The starting design is a helical minibinder of 63 residues that has no reliably predicted position on its target, the probable transcriptional regulatory protein ISS78_08890. All structures and outcomes described here come from computation, and none has been measured in a laboratory.

Target sequence: MSGHSHWSRIKRAKAANDAKRGQQWSKLARRIIVAAKQGGGKADDNLTLRYAIEDAKAANMPNDTINRAVKKGTGELATQSYEEVVYEGYGPGGVAFLVECLTDNRNRTAAEMRKIFEKTGGQLGSAGCVAWMFQKKGSFLVSGEAGGEDALVELAVETGADDVKADGDDFEITCDVGAFSAVKQALADREIQTLSGELAMVPAGTVTVDADNARKVLNLMETLEDQDDVQKVYANFDIPDEVTAELPKQE

Starting binder sequence: MTAEELIRRIPDFVRASARRFVERGDFETFREGLKGYLEFFGVYPSEEELDELARRLWEEAAR

Computed backbone of the complex, before any changes:
């Protein structure tokens, strides 16, 4: 199972927990503010904003909270100025990490990132040190209960998706950024339930980890995701199925 | 360590990364990425050794 798929399942389980919902909404609000500032407040004319609003609605963010975030982005309401920053490094087992942030204090975030990597046995690197190993793509995790491989392959051909792969009992569809909206719409039109669907940094290849390094890598993922300035964490690890069975069930 | 010895130790995920840069014609970004990878793991080739390694991996990916 790829690290992206494995972490996506963990995040979905954690999102059901009320204790994490407030942080999730705060991060989504930052995404909406930044998207509206960059491309304007009309979702029909601003694809980045449309995706951010759709994700917020899927997370049950109230419409009034969404609307206030849009107004903060357009300048109708006052807000902090958020800066996009990307941190890069290596973690346990030589796994590459790419950390996307939205921060109102770059110096604080830089210090926090250095501390987190050092504490978990990793090392923060220079800008560009691992980004070359990743490519932005659409990634959808589809329940094996929601449809068969043949139906998903037909959808992928129709929409121009890149690949359909089995992922345990489920399937992963990957596509270019330009095809993301079409794949998302086609899944919705066919009422095919997705476990997740997002634009993600997908690695060109992966590092296979043993049980010990898998635990350490997942701990680093969680520690990064718990930091308020962090939006997304990507890593290039792969966990073999037999190693997955040895991991504690974490929630 | 010679470029010949280094090239045998380069993992598949690094080699996979080179192919995308070959397709774009962006040797310099690939070279800098390779340098960062080697330095992180404690390998410090000369600029000439790095150039040779990067070119050999590039040519391999181009075939």
């Amino acid at each position: 199972m790829s690290g992206h798929s494995h972490w996506s399942r963990i995040k979905r389980a954690k999102a059901a927990n009320d204790a994490k919902r407030g942080q999730q909404w705060s991060k989504l609000a930052r995404r909406i503010i930044v998207a509206a500032k960059q491309g304007g407040g009309k979702a029909d004319d601003n694809l980045t904003l449309r995706y951010a609003i759709e994700d917020a609605k899927a997370a049950n963010m109230p419409n009034d909270t969404i609307n206030r975030a849009v107004k903060k982005g357009t300048g109708e309401l006052a807000t902090q100025s958020y800066e996009e920053v990307v941190y890069e490094g290596y973690g346990p087992g030589g796994v590459a990490f790419l950390v996307e942030c939205l921060t109102d204090n770059r110096n604080r975030t830089a210090a926090e990132m250095r501390k987190i990597f050092e504490k978990t046995g990793g090392q923060l690197g220079s800008a560009g040190c691992v980004a070359w190993m990743f490519q932005k793509k659409g990634s959808f995790l589809v329940s094996g209960e929601a449809g068969g491989e043949d139906a998903l392959v037909e959808l992928a051909v129709e929409t121009g998706a890149d690949d359909v792969k089995a992922d345990g009992d489920d399937f992963e569809i990957t596509c270019d950024v330009g095809a993301f909206s079409a794949v998302k719409q086609a899944l919705a039109d066919r009422e095919i339930q997705t476990l997740s669907g997002e634009l993600a940094m997908v690695p060109a290849g992966t590092v296979t980890v043993d049980a010990d390094n898998a635990r350490k890598v997942l701990n680093l993922m969680e520690t990064l995701e718990d930091q308020d300035d962090v939006q997304k964490v990507y890593a290039n690890f792969d966990i073999p199925d037999e190693v997955t069975a040895e991991l504690p069930k974490q929630e | 360590m010679t470029a010949e010895e280094l090239i045998r130790r380069i993992p598949d995920f690094v080699r996979a990364s080179a192919r995308r840069f070959v397709e774009r014609g962006d040797f310099e970004t690939f070279r800098e990425g390779l340098k960062g990878y080697l330095e992180f793991f404690g390998v410090y080739p000369s600029e000439e050794e790095l150039d040779e390694l990067a070119r050999r991996l590039w040519e391999e990916a181009a075939r």

Each trial mutates the template, meaning the best design so far, and is compared with it. Mutations always refer to binder residues.

## Trial 1: F41→Y

The mutation F41→Y, in helix 3, is disfavored by the calculation. It adds a hydroxyl to the aromatic ring, but neither version can be placed confidently on the target, so contacts offer no explanation. The starting design remains the template.

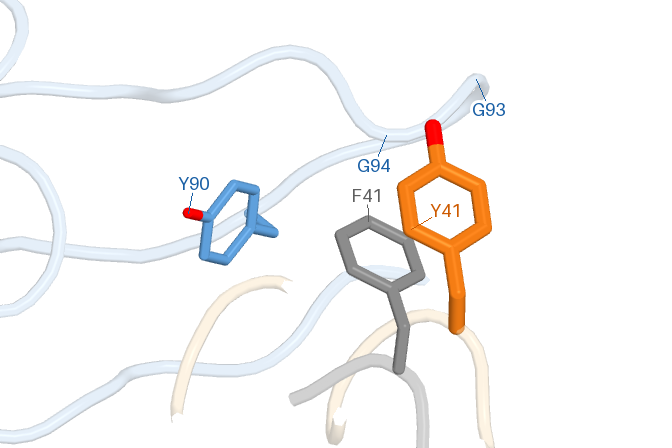
F41→Y near target Y90, G93 and G94, with the old side chain in gray, the new one in orange and target residues in blue. Only one of the repeated predictions is pictured each time, with dashes for its possible hydrogen bonds; the text goes by what most predictions agree on, which may be fewer bonds.

## Trial 2: S17→T and F41→W

With S17→T in helix 2 and F41→W in helix 3, the modelled interface improves greatly. The binder now has a defined position, with T17 against target W132 and M133, and W41 against target Y90. The added methyl group and larger ring plausibly supply nonpolar surface suited to these side chains, although this trial cannot divide the credit. Both mutations enter the template.

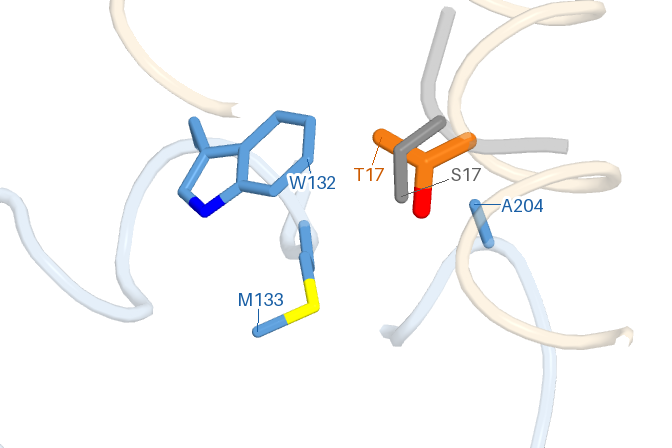
S17→T beside target W132, M133 and A204.

## Trial 3: G33→S and F40→V

Combining G33→S and F40→V in helix 3 sharply decreases predicted affinity. In the template, G33 grazes target W132, while F40 lies against target Y90, Q123 and G125. The variant has no dependable placement. Serine may crowd the tryptophan, or valine may be too short to replace the ring, but their effects cannot be separated.

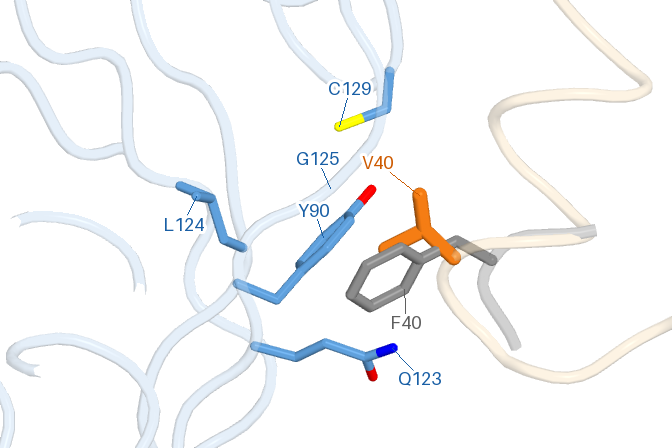
F40→V with target Y90, Q123, L124, G125 and C129.

## Trial 4: F13→D

F13→D, in helix 2, is strongly disfavored by the calculation. Phenylalanine covers target M133 and the loop residues G205, T206 and V207. Aspartate keeps G205 and V207 and forms a hydrogen bond to target N236. Elsewhere, binder Y37 reaches target M133, while binder R20 loses its hydrogen bond to target Q135. The new contacts apparently do not repay the cost of putting a charge on a largely nonpolar patch.

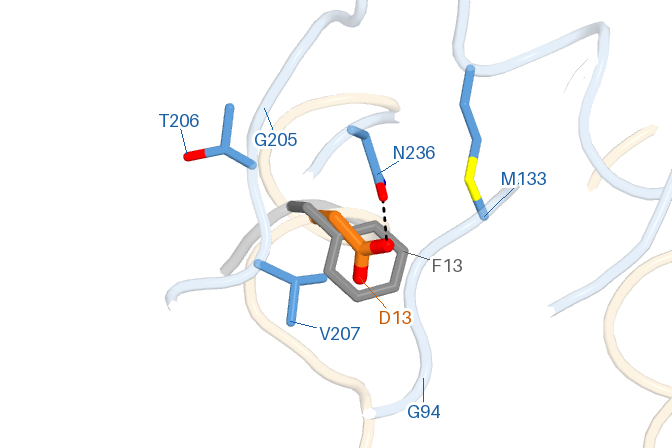
F13→D among target M133, G205, T206, V207 and N236.

## Trial 5: R20→S

After R20→S in helix 2, predicted affinity increases. Arginine rests against target Q135 and A204, with hydrogen bonds to Q135 and the backbone of V202 and P203. Serine retains only a hydrogen bond to Q135, and binder A16 also leaves target A204. In exchange, binder R24 meets Q135 and binder Y37 meets target M133. A small, unbranched polar residue may let its neighbors settle more closely. S20 is carried forward.

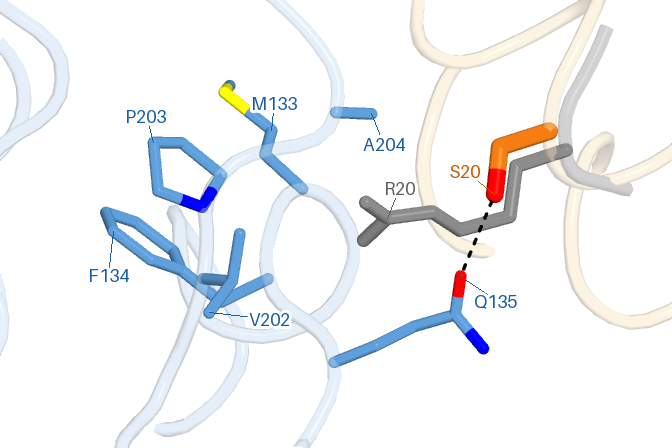
R20→S with target Q135, V202, P203 and A204.

## Trial 6: Y37→F

Y37→F, in helix 3, makes the modelled interface deteriorate markedly. Either ring contacts target Y90, W132 and M133, but in the variant binder W41 loses its contact with Y90. The tyrosine hydroxyl may help orient this aromatic cluster, although no hydrogen bond is identified that would explain so large an effect.

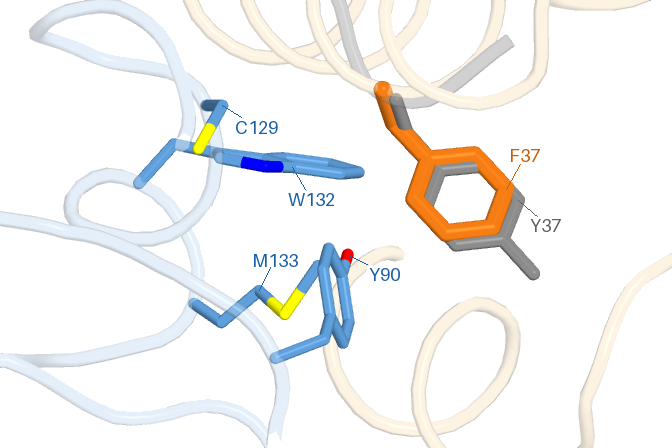
Y37→F among target Y90, C129, W132 and M133.

## Trial 7: F21→L

The helix 2 mutation F21→L decreases predicted affinity. Phenylalanine sits against target W132, whereas leucine only brushes it, and the hydrogen bond from binder S20 to target Q135 disappears. Leucine is also hydrophobic, which suggests that the reach and flat face of the ring matter here.

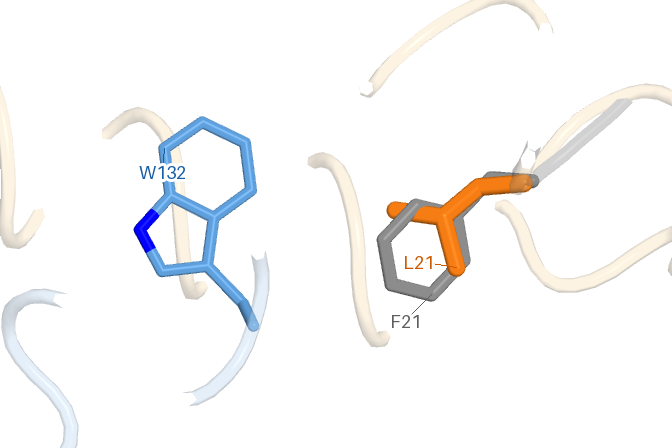
F21→L beside target W132.

## Trial 8: W41→H

With W41→H in helix 3, predicted affinity decreases steeply. Histidine still contacts target Y90, so a change of partner does not explain the result. Its smaller, more polar ring probably buries less nonpolar surface than tryptophan does.

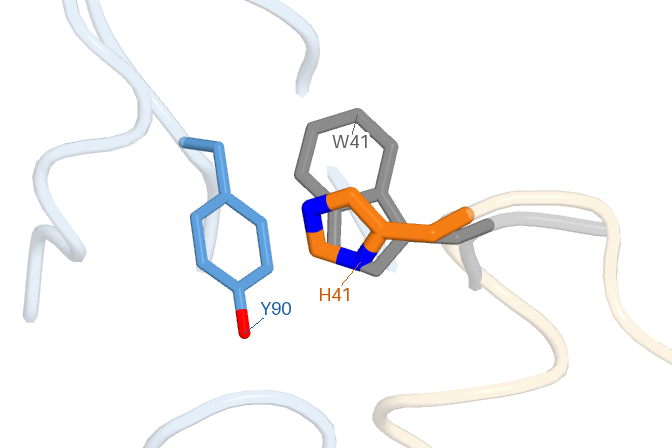
W41→H beside target Y90.

## Trial 9: W41→D

At the same position, W41→D is heavily disfavored by the calculation. Where tryptophan lies against target Y90 in the template, the variant cannot be positioned with confidence at all. A short, charged side chain is presumably a poor partner for the tyrosine ring, and the template keeps W41.

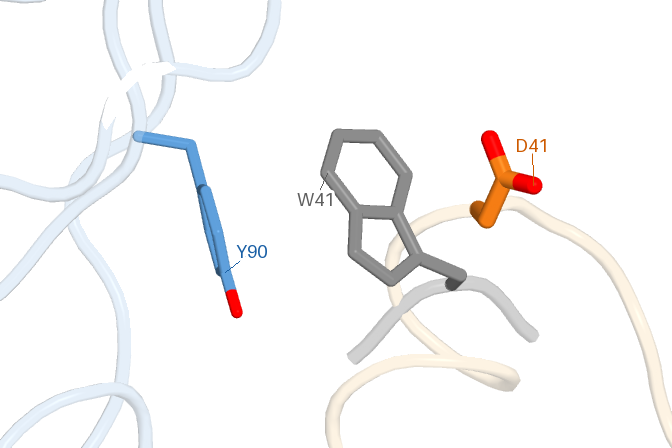
W41→D with target Y90.

## Trial 10: T17→A

When T17→A is made in helix 2, the modelled interface deteriorates severely. Threonine fits against target W132 and M133, but alanine makes only glancing contact with W132 and A204. Binder Y37 also loses W132 and M133, and binder S20 loses its hydrogen bond to target Q135. This isolates a contribution from T17, whose branched side chain seems to fill a space that supports the surrounding contacts.

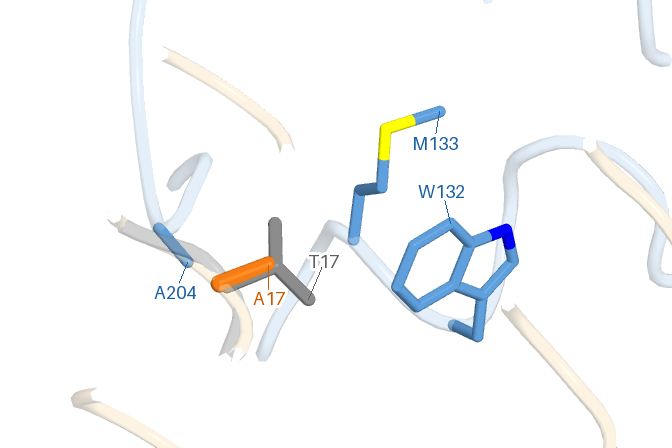
T17→A near target W132, M133 and A204.

## Trial 11: R24→K

R24→K, in helix 2, lowers predicted affinity. Arginine lies along target Q135, while lysine finds no lasting partner, and binder S20 again loses its hydrogen bond to Q135. Since the positive charge is preserved, the broad, flat guanidinium group is the likelier source of arginine's advantage.

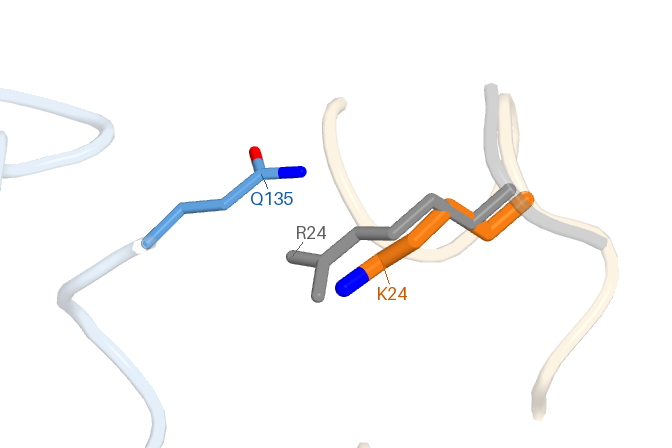
R24→K beside target Q135.

## Trial 12: L34→I and F40→Y

The helix 3 pair L34→I and F40→Y is strongly disfavored by the calculation. In the template, L34 lightly touches target W132 and F40 nestles among target Y90, Q123, G125 and C129. The variant's placement is uncertain. There may be no room for a hydroxyl at position 40, or isoleucine's branching near the backbone may disturb the helix, and neither possibility is isolated.

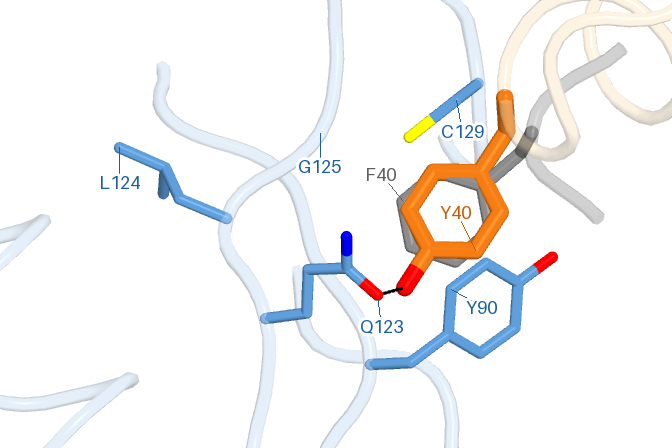
F40→Y among target Y90, Q123, L124, G125 and C129.

## Trial 13: S20→T

Following S20→T in helix 2, the modelled interface deteriorates. Serine's hydrogen bond to target Q135 gives way to marginal contact with Q135 and A204, and binder R24 also parts from Q135. Threonine keeps a hydroxyl, but its methyl group may turn it away from its partner. Together with the arginine comparison, this suggests that the position suits little bulk.

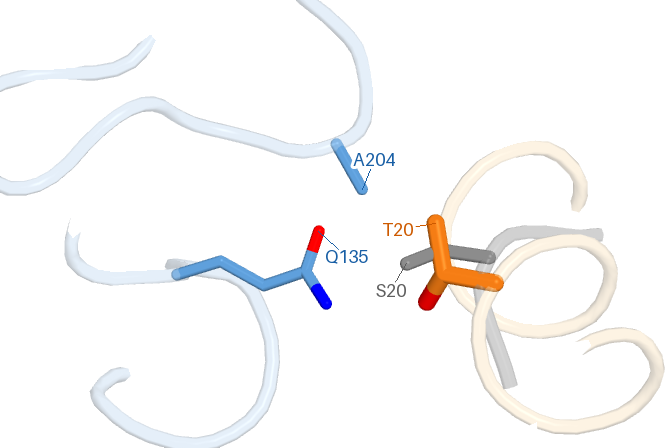
S20→T near target Q135 and A204.

## Trial 14: F21→S and W41→F

F21→S in helix 2 and W41→F in helix 3 together bring a large decrease in predicted affinity. Position 21 loses target W132, and position 41 shifts from target Y90 to G94. Binder R24, Y37 and F40 also lose target Q135, M133 and G125, respectively. Removing aromatic surface from both helices appears to loosen the whole interface, though each mutation's share is unknown.

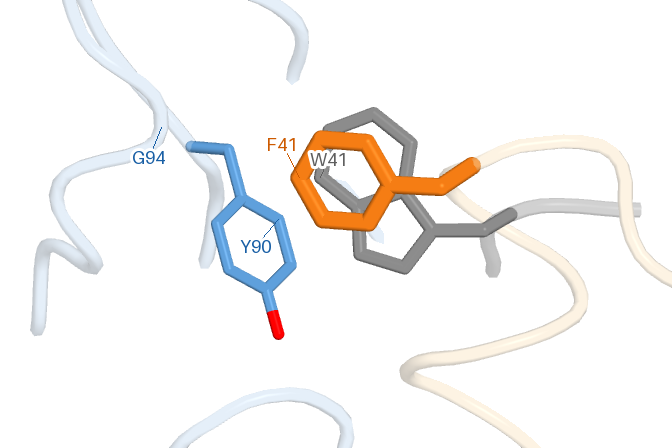
W41→F with target Y90 and G94.

## Trial 15: F30→A and F40→M

With F30→A and F40→M in helix 3, the modelled interface deteriorates greatly. The template sets F30 against target W132 and F40 against target Y90, Q123, G125 and C129, whereas the variant has no well-defined position. Alanine removes a ring and methionine replaces one with a flexible chain, so either could be responsible.

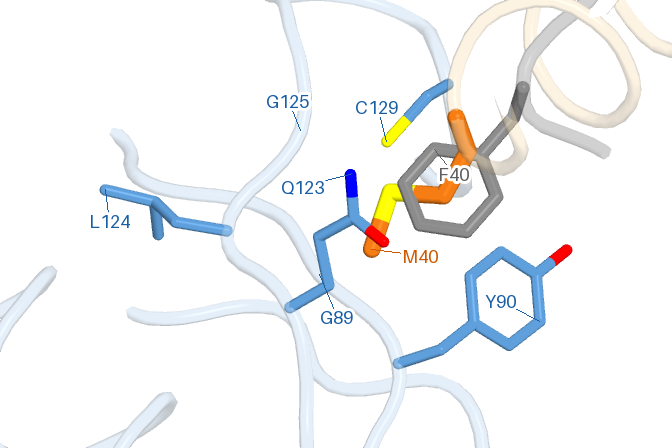
F40→M near target Y90, Q123, G125 and C129.

## Trial 16: L34→T

L34→T, in helix 3, is disfavored by the calculation. Both residues only skim target W132, but binder Y37 loses its contact with that tryptophan in the variant. Leucine may act indirectly, supporting Y37 one helical turn away better than a shorter, more polar residue can.

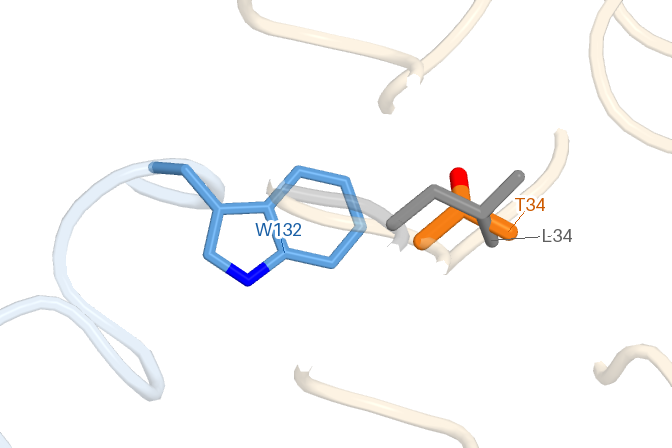
L34→T beside target W132.

## Trial 17: R24→T and G33→L

Pairing R24→T in helix 2 with G33→L in helix 3 decreases predicted affinity substantially. In the template, R24 contacts target Q135 and G33 lies at the edge of target W132. The variant is not reliably placed. Threonine may fall short of Q135, and leucine may collide with the target where glycine leaves room, but both explanations remain tentative.

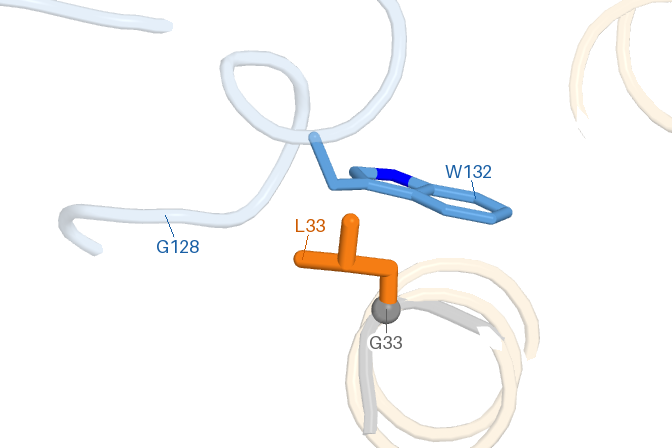
G33→L near target G128 and W132, with the variant laid onto the template's pose.

## Trial 18: G36→K

G36→K, in helix 3, is favored by the calculation. Glycine has no persistent contact with the target, whereas lysine extends along target G128 and C129 and donates a hydrogen bond to the backbone of A127. The backbone of binder G33 also gains a hydrogen bond to target W132. Lysine's long chain and terminal amine seem well suited to this loop, and replacing glycine may also steady the helix. K36 joins the template.

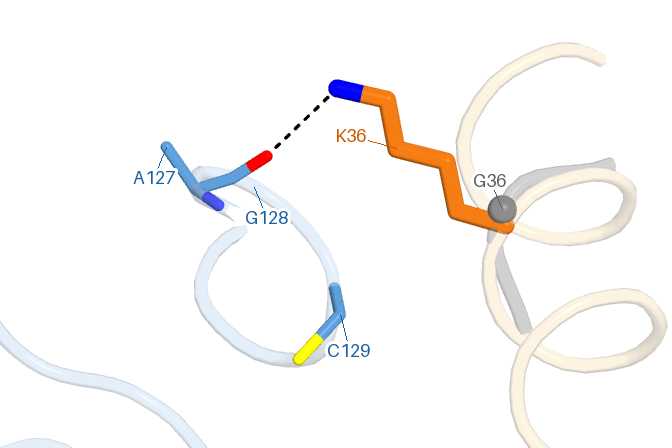
G36→K with target A127, G128 and C129.

## The final design

The best design overall carries S17→T, R20→S, G36→K and F41→W. The calculation favors it by a wide margin over the start, and its interface is predicted with confidence.

Final binder sequence: MTAEELIRRIPDFVRATARSFVERGDFETFREGLKKYLEFWGVYPSEEELDELARRLWEEAAR

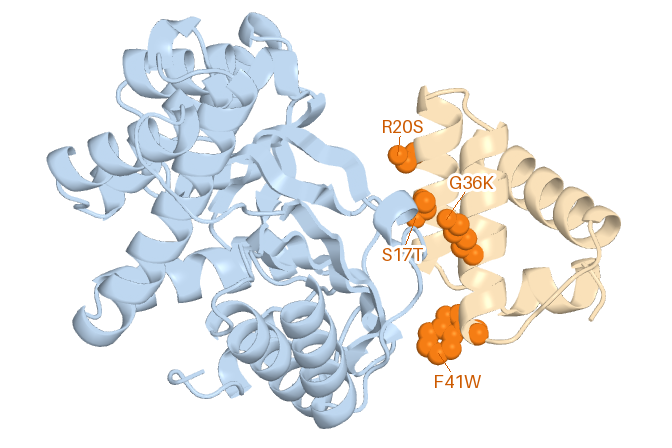
The final complex, with the target in pale blue, the binder in pale orange and side chains that differ from the start as orange spheres.

## What the target wants from a binder

The predictions favor a largely aromatic face, spread over helices 2 and 3, that covers target Y90, W132 and M133. Binder F21 and F30 meet W132, F40 and W41 meet Y90, and Y37 spans the patch. Binder F13 extends the coverage from M133 to the target loop at G205 to V207, while the compact, branched T17 fits against W132 and M133.

Around this core, the calculation prefers polar residues of particular shapes: a small serine at binder position 20 and an arginine at 24 for target Q135, and a lysine at 36 for the target loop at A127 to C129.

The predictions argue against aspartate at binder positions 13 and 41, against smaller side chains at 17, 21, 34 and 41, and against removing the hydroxyl of Y37. They also favor retaining F30, G33 and F40, although that evidence comes only from paired mutations. Similar chemistry is often insufficient on this surface, where the modelled interface depends on the size and shape of each side chain as well.